# Side-chain replacements in a minibinder against RelE

The target was the addiction module toxin RelE, from Pseudomonadota.

Target sequence: MTYSLRIRIEAEQDLSEAYHYYQDCRAGLGDEFLLCIEATLATITRQPSLYISVHRNVHRALIHRFPFGVFYFVEDDHIIVVAVMHMRRSPQFWRERVN

Starting binder sequence: NNNENETDWRVALASLAARGAVEELREAARALREAGEGGDEEAARRLRRRLRRRYREAVRLTIHAYRTAVRAGNEDEAEQLIDVFEEAVEIYNQ

Folding the sequences together gives this model.
Amino acid sequence: MTYSLRIRIEAEQDLSEAYHYYQDCRAGLGDEFLLCIEATLATITRQPSLYISVHRNVHRALIHRFPFGVFYFVEDDHIIVVAVMHMRRSPQFWRERVN
Amino acid sequence: NNNENETDWRVALASLAARGAVEELREAARALREAGEGGDEEAARRLRRRLRRRYREAVRLTIHAYRTAVRAGNEDEAEQLIDVFEEAVEIYNQ
Repeated sequence: MTYSLRIRIEAEQDLSEAYHYYQDCRAGLGDEFLLCIEATLATITRQPSLYISVHRNVHRALIHRFPFGVFYFVEDDHIIVVAVMHMRRSPQFWRERVN
Repeated sequence: NNNENETDWRVALASLAARGAVEELREAARALREAGEGGDEEAARRLRRRLRRRYREAVRLTIHAYRTAVRAGNEDEAEQLIDVFEEAVEIYNQ
């Protein structure tokens, strides 16, 4: 089975914000964050059912080393990432993107 | 949802990394200018090496992101990445 993973514009903004936050903390840290994101997205693309759902058809993949989750749903052969958010953030912020 | 609000994940990540590398290049150029004003020859020499390294990285990542966007058929992002590459060249040649 071949899946196509795409990132919604709101999640692209989430990624940019996290990247810049970590680069401001320490040079190169945002680059490390993106490597961890890349590994997680590759895993999701290969095995979208690996991560359990947290709300209806939305799944959450936890990112290695960083306290962030990748939130996505599967539609046919497409995987749509709707949010990349800090684990302490209220669920309402990503849930409103899927209703 | 339509494709206009969604980006292939490889393009999105490569583009973000390339743009971040140009930001790092811009900061390296600023640091070199500041060292020149202070007259510290050893610091300036170190910062010139850093600037060269940052430039090489920015070019490499921007070319990779450009090729990634072209392969994915994202012509708008490919066009923007040409502008990003031109900025890197402009920064380095100042």

All structures and changes in binding described here were computed, and none was checked by experiment.

## L13->H + L16->F

The first candidate combined L13->H + L16->F in the binder's first helix, and predicted binding was much weaker. In the parent, the best design so far, L13 lay against target I37 and E38, while L16 nestled among target L15, S16, Y19 and L34. The candidate had no reliable bound structure, and the pair alone could not show which replacement was responsible.

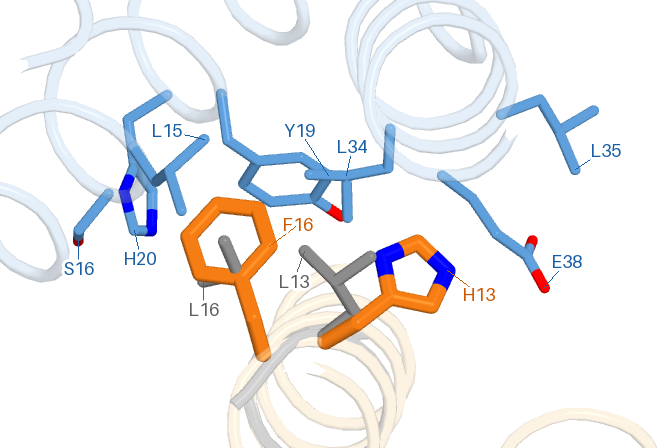
L13->H + L16->F overlaid on the parent's pose, with old side chains gray, new ones orange, and target residues, including L15, Y19, L34 and E38, blue. The close-ups each come from a single predicted structure, whose polar contacts are dashed; only those that persist from model to model count as bonds in the text.

## L16->F

On its own, L16->F also made the design far less likely to bind, by the model. Again, no dependable pose emerged. Phenylalanine is hydrophobic like leucine, but its rigid ring may not have fitted between target L15, Y19 and L34. This replacement could account for the previous loss, leaving the effect of H13 unknown.

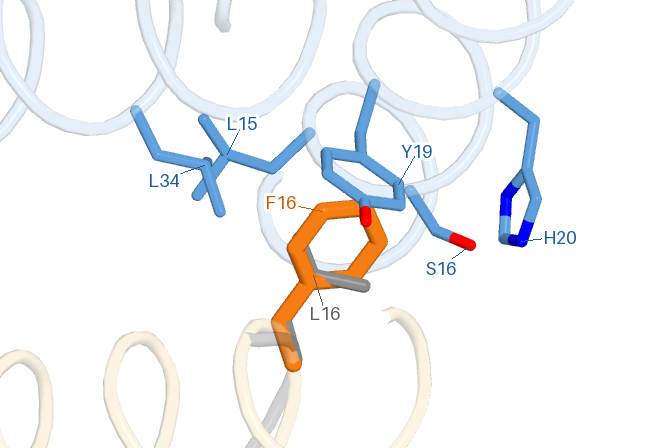
L16->F overlaid on the parent's pose, beside target L15, S16, Y19, H20 and L34.

## T7->A

T7->A, in the binder's strand, was computed to be highly unfavorable. T7 had formed a backbone hydrogen bond with target I7 and a further hydrogen bond with target E12. Alanine retains the backbone groups but lacks the hydroxyl, so losing the E12 bond was a plausible cause, although the candidate could not be placed with confidence.

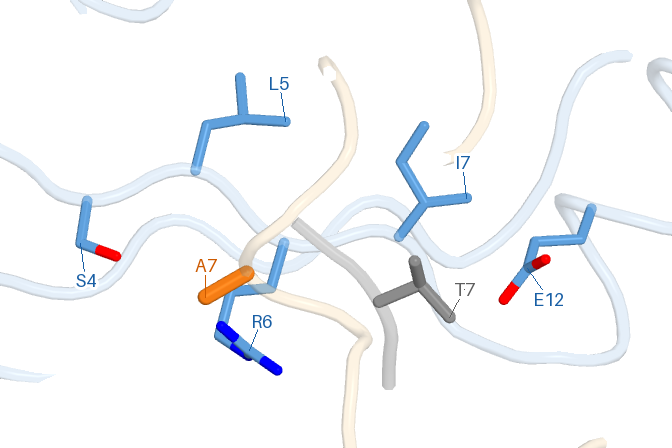
T7->A overlaid on the parent's pose, near target R6, I7 and E12.

## E23->S

With E23->S in the first helix, predicted binding was essentially unchanged, and the parent was retained. The glutamate had rested against target H20 and hydrogen-bonded to it, whereas the shorter serine made no lasting contact. Elsewhere, binder E6 gained packing against target R6. The H20 interaction appeared dispensable.

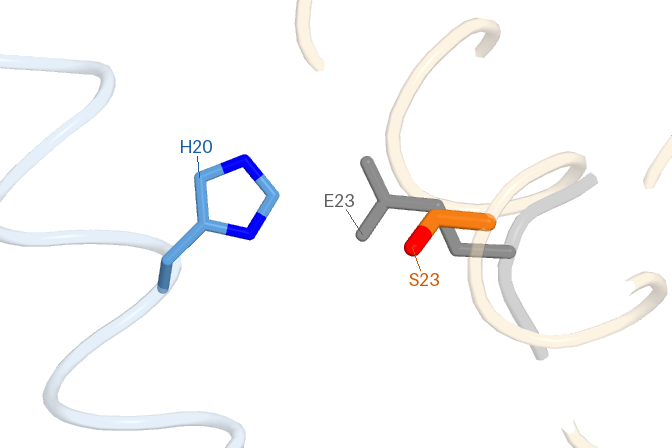
E23->S beside target H20.

## G20->Y

Predicted binding was weaker after G20->Y in the first helix. The glycine had only grazed target Y19, and the tyrosine variant's placement was uncertain. The binder's helix may have passed too close to the target here to accommodate a large ring.

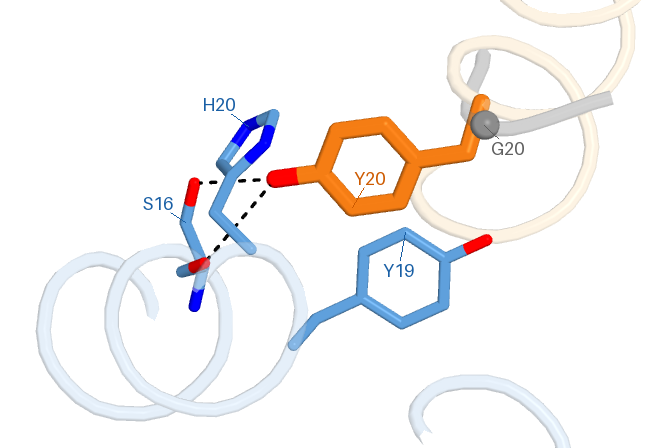
G20->Y with target S16, Y19 and H20.

## N5->W + A12->H

The candidate carrying N5->W + A12->H was much less likely to bind, by the model. Binder N5, in a loop, had shared a backbone hydrogen bond with target I9, and A12, in the first helix, had leaned against target E12. Either larger side chain could have disturbed the fit, but no trustworthy structure was obtained and their effects could not be separated.

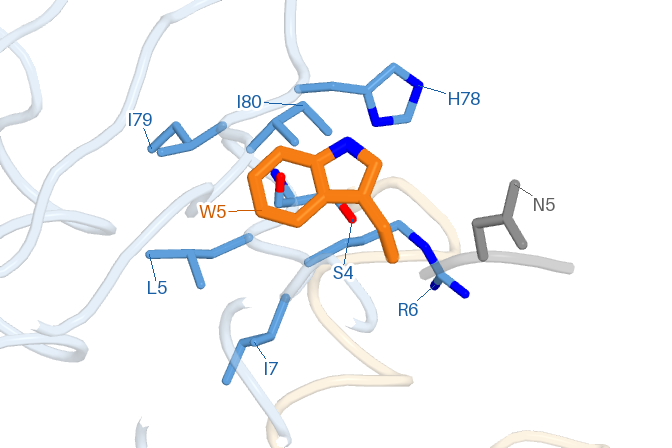
N5->W overlaid on the parent's pose, with target residues including L5, R6, I7 and I80.

## E6->M

The strand replacement E6->M was computed to be roughly neutral and was not kept. Binder E6 had formed a salt bridge and a backbone hydrogen bond with target R6, while touching R8 and I80. Methionine gave up those polar bonds and lay along target R6, I7, R8 and I80. Its flexible, nonpolar chain may have compensated through packing.

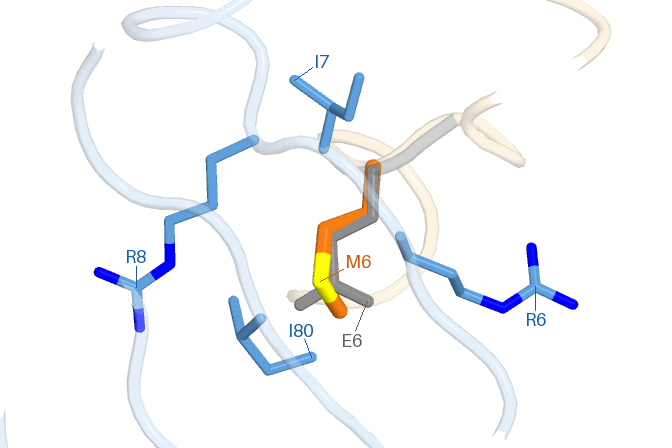
E6->M with target R6, I7, R8 and I80.

## E57->R

E57->R, in the binder's second helix, made predicted binding much stronger. The glutamate had made no persistent contact with the target, but arginine formed a salt bridge with target D31. Reversing the charge probably added an attraction and may also have relieved repulsion between acidic side chains. This candidate became the parent.

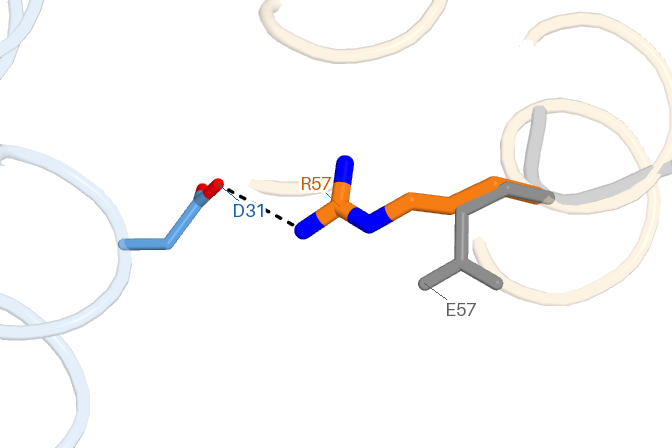
E57->R beside target D31.

## A12->V

Added to the new parent, A12->V was computed to be favorable and was carried forward. Valine preserved alanine's contact with target E12 and also reached target I7, suggesting that a compact, branched side chain filled a small nonpolar gap. The hydrogen bond from binder E24 to target Q23, seen in the starting design, also reappeared.

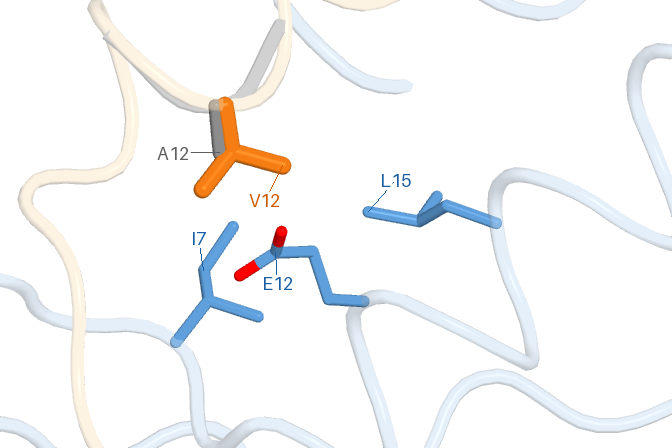
A12->V with target I7, E12 and L15.

## E24->L + A31->L

Together, E24->L + A31->L in the first helix made the design more likely to bind, by the model, and both joined the parent. Position 24 exchanged its hydrogen bond to target Q23 for glancing contact with Q23 and A27. Binder position 31 had no stable target contact before or after. These contacts did not explain the gain, and neither replacement could be credited alone.

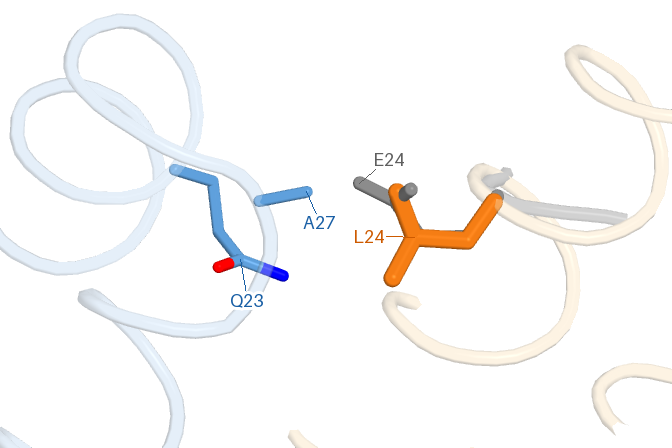
E24->L beside target Q23 and A27.

## A21->L

A21->L, also in the first helix, gave weaker predicted binding. Alanine and leucine each merely brushed target Y19, so the added hydrophobic bulk brought no new packing. The contacts offered no clear reason for the loss, and A21 stayed.

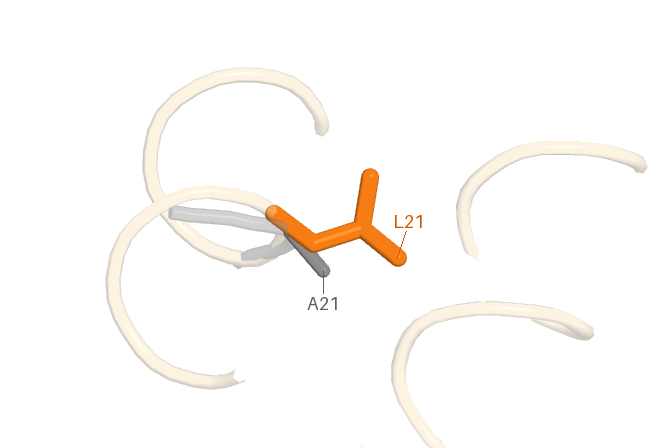
A21->L, with no target residue near enough to be drawn.

## V12->N

V12->N was computed to be strongly unfavorable. Valine had fitted against target I7 and E12, while the asparagine variant had no well-defined bound position. Since the two side chains are fairly close in size, polarity was a likely cause: an amide is costly to bury beside isoleucine unless it finds hydrogen-bond partners.

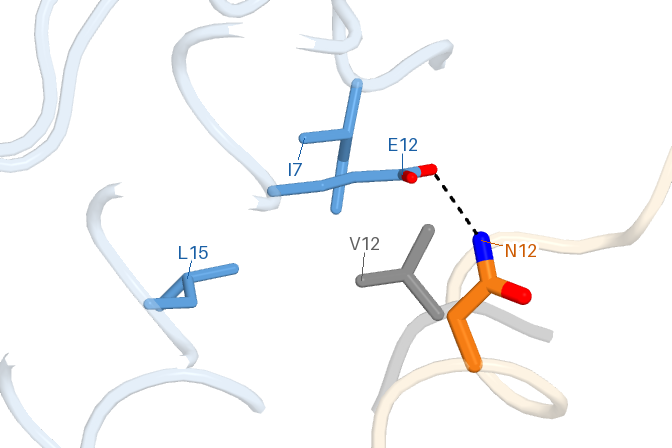
V12->N with target I7, E12 and L15.

## N5->W + G20->I

Predicted binding was far weaker with N5->W + G20->I. Binder W5 maintained the backbone hydrogen bond to target I9 and added side-chain contact there. Binder I20 pressed against target Y19, but L16 lost its own contact with that ring. Crowding at position 20 would agree with the G20->Y result, although W5, never tested alone, could also have contributed.

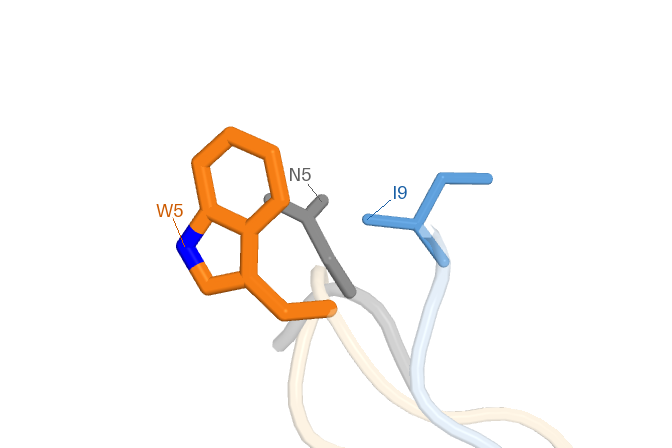
N5->W beside target I9.

## D8->M + A21->I

By the model, D8->M + A21->I left the design much less likely to bind. In the binder's strand, D8 had lightly touched target L5 and R6, whereas methionine held no steady contact. Binder I21, like alanine, only skimmed target Y19.

The larger changes lay nearby. Binder N5 lost its backbone bond to target I9, and binder E6 lost its backbone bond to target R6 and its contact with I80. A new salt bridge from binder R10 to target E38 apparently could not offset this loosening, which could not be assigned to either replacement.

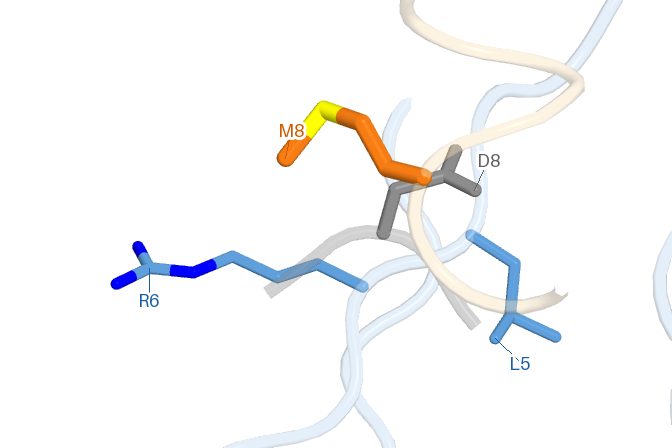
D8->M with target L5 and R6.

## V12->R

V12->R made predicted binding much weaker. No convincing complex was obtained, but the long, charged arginine probably could not occupy valine's place against target I7 and E12. An acidic neighbor on the target was evidently not enough to make a positive charge useful here.

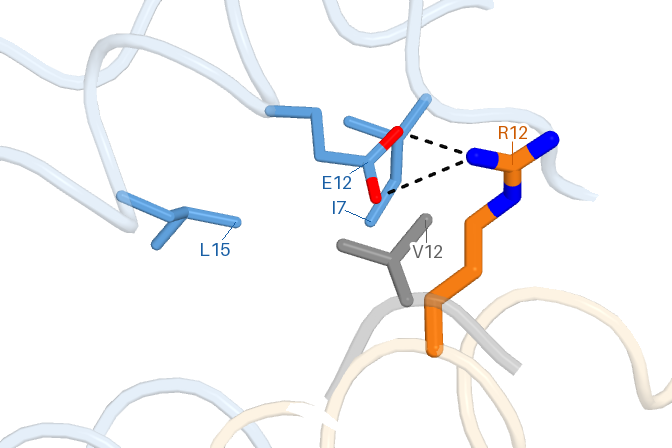
V12->R with target I7, E12 and L15.

## L16->V

The replacement L16->V was computed to be very unfavorable. Valine still met target Y19 and L34 but no longer reached L15 or S16, while binder E23 gained packing against target H20. Taken with L16->F, this suggested that the site required leucine's length and shape as well as its hydrophobicity.

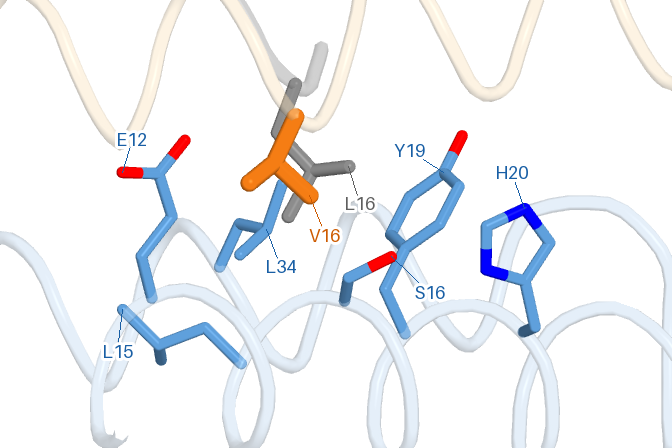
L16->V with target residues including L15, S16, Y19 and L34.

## L24->K

With L24->K, the design was less likely to bind, by the model. Lysine kept a faint contact with target Q23 but lost leucine's light touch on A27. Because binder L31 was unchanged, the comparison showed that position 24 mattered in itself. A nonpolar side chain may have suited this edge better than a charged one, though the contacts were slim evidence.

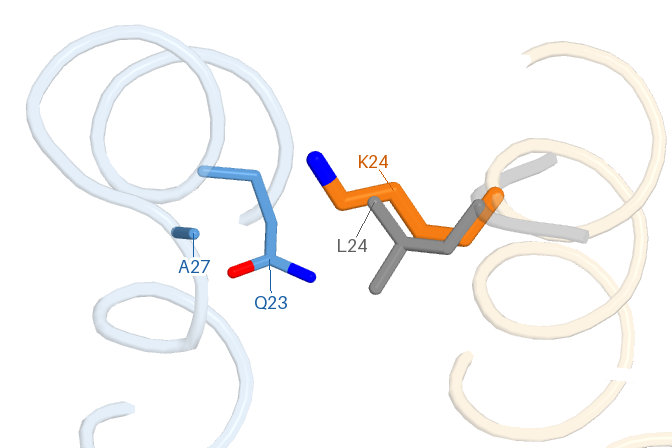
L24->K beside target Q23 and A27.

## L13->F

Predicted binding became far weaker with L13->F. The ring retained leucine's contacts with target I37 and E38 and extended to I7, L15, L34 and L41, but binder W9 lost contact with target A42. The extra bulk may have shifted the neighboring packing, so touching more of the target did not mean a better fit.

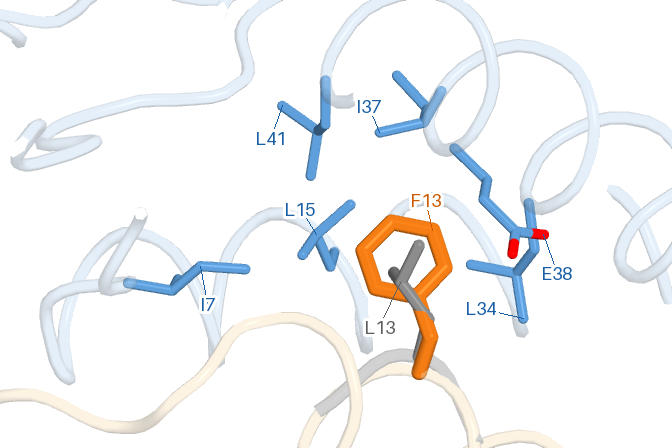
L13->F with target I7, L15, L34, I37, E38 and L41.

## A12->V + E24->L + A31->L + E57->R

The best design in the series carried A12->V + E24->L + A31->L + E57->R. Its predicted binding was much stronger than that of the starting design, and its interface was modelled with confidence.

Final binder sequence: NNNENETDWRVVLASLAARGAVELLREAARLLREAGEGGDEEAARRLRRRLRRRYRRAVRLTIHAYRTAVRAGNEDEAEQLIDVFEEAVEIYNQ

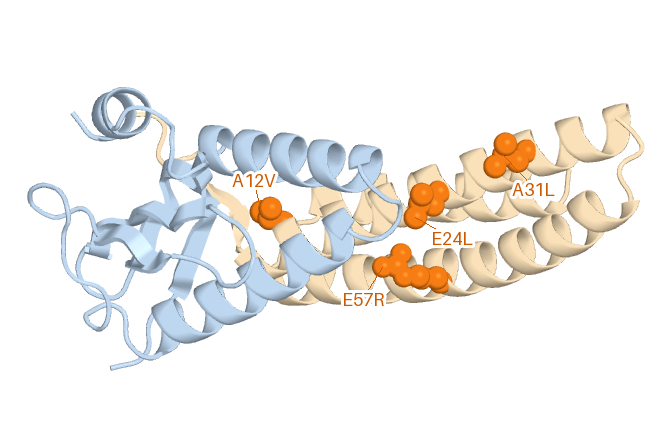
The whole final complex, with the target pale blue, the binder pale orange, and side chains that differ from the start as orange spheres.

## What the predictions favored against RelE

The predictions favored a binder that paired its backbone with the target's, through hydrogen bonds from binder N5, T7 and W9 to target I9, I7 and L5, respectively. Threonine was preferred to alanine at position 7, probably for its bond to target E12.

Along the first helix, they favored closely sized hydrophobic side chains: valine at 12 against target I7 and E12, leucine at 13 against I37 and E38, and leucine at 16 among L15, S16, Y19 and L34. Binder W9 lay against target L5, I7, E38, L41 and A42, but was never varied. Beyond this core, the model preferred arginine at 57 opposite target D31, and the leucine pair at 24 and 31. Binder positions 6 and 23 tolerated the loss of their polar contacts.

The predictions argued against aromatic rings at binder positions 13 and 16, a shorter side chain at 16, polar or long residues at 12, lysine at 24, and added bulk at 20 and 21, where glycine and alanine remained the favored neighbors of target Y19.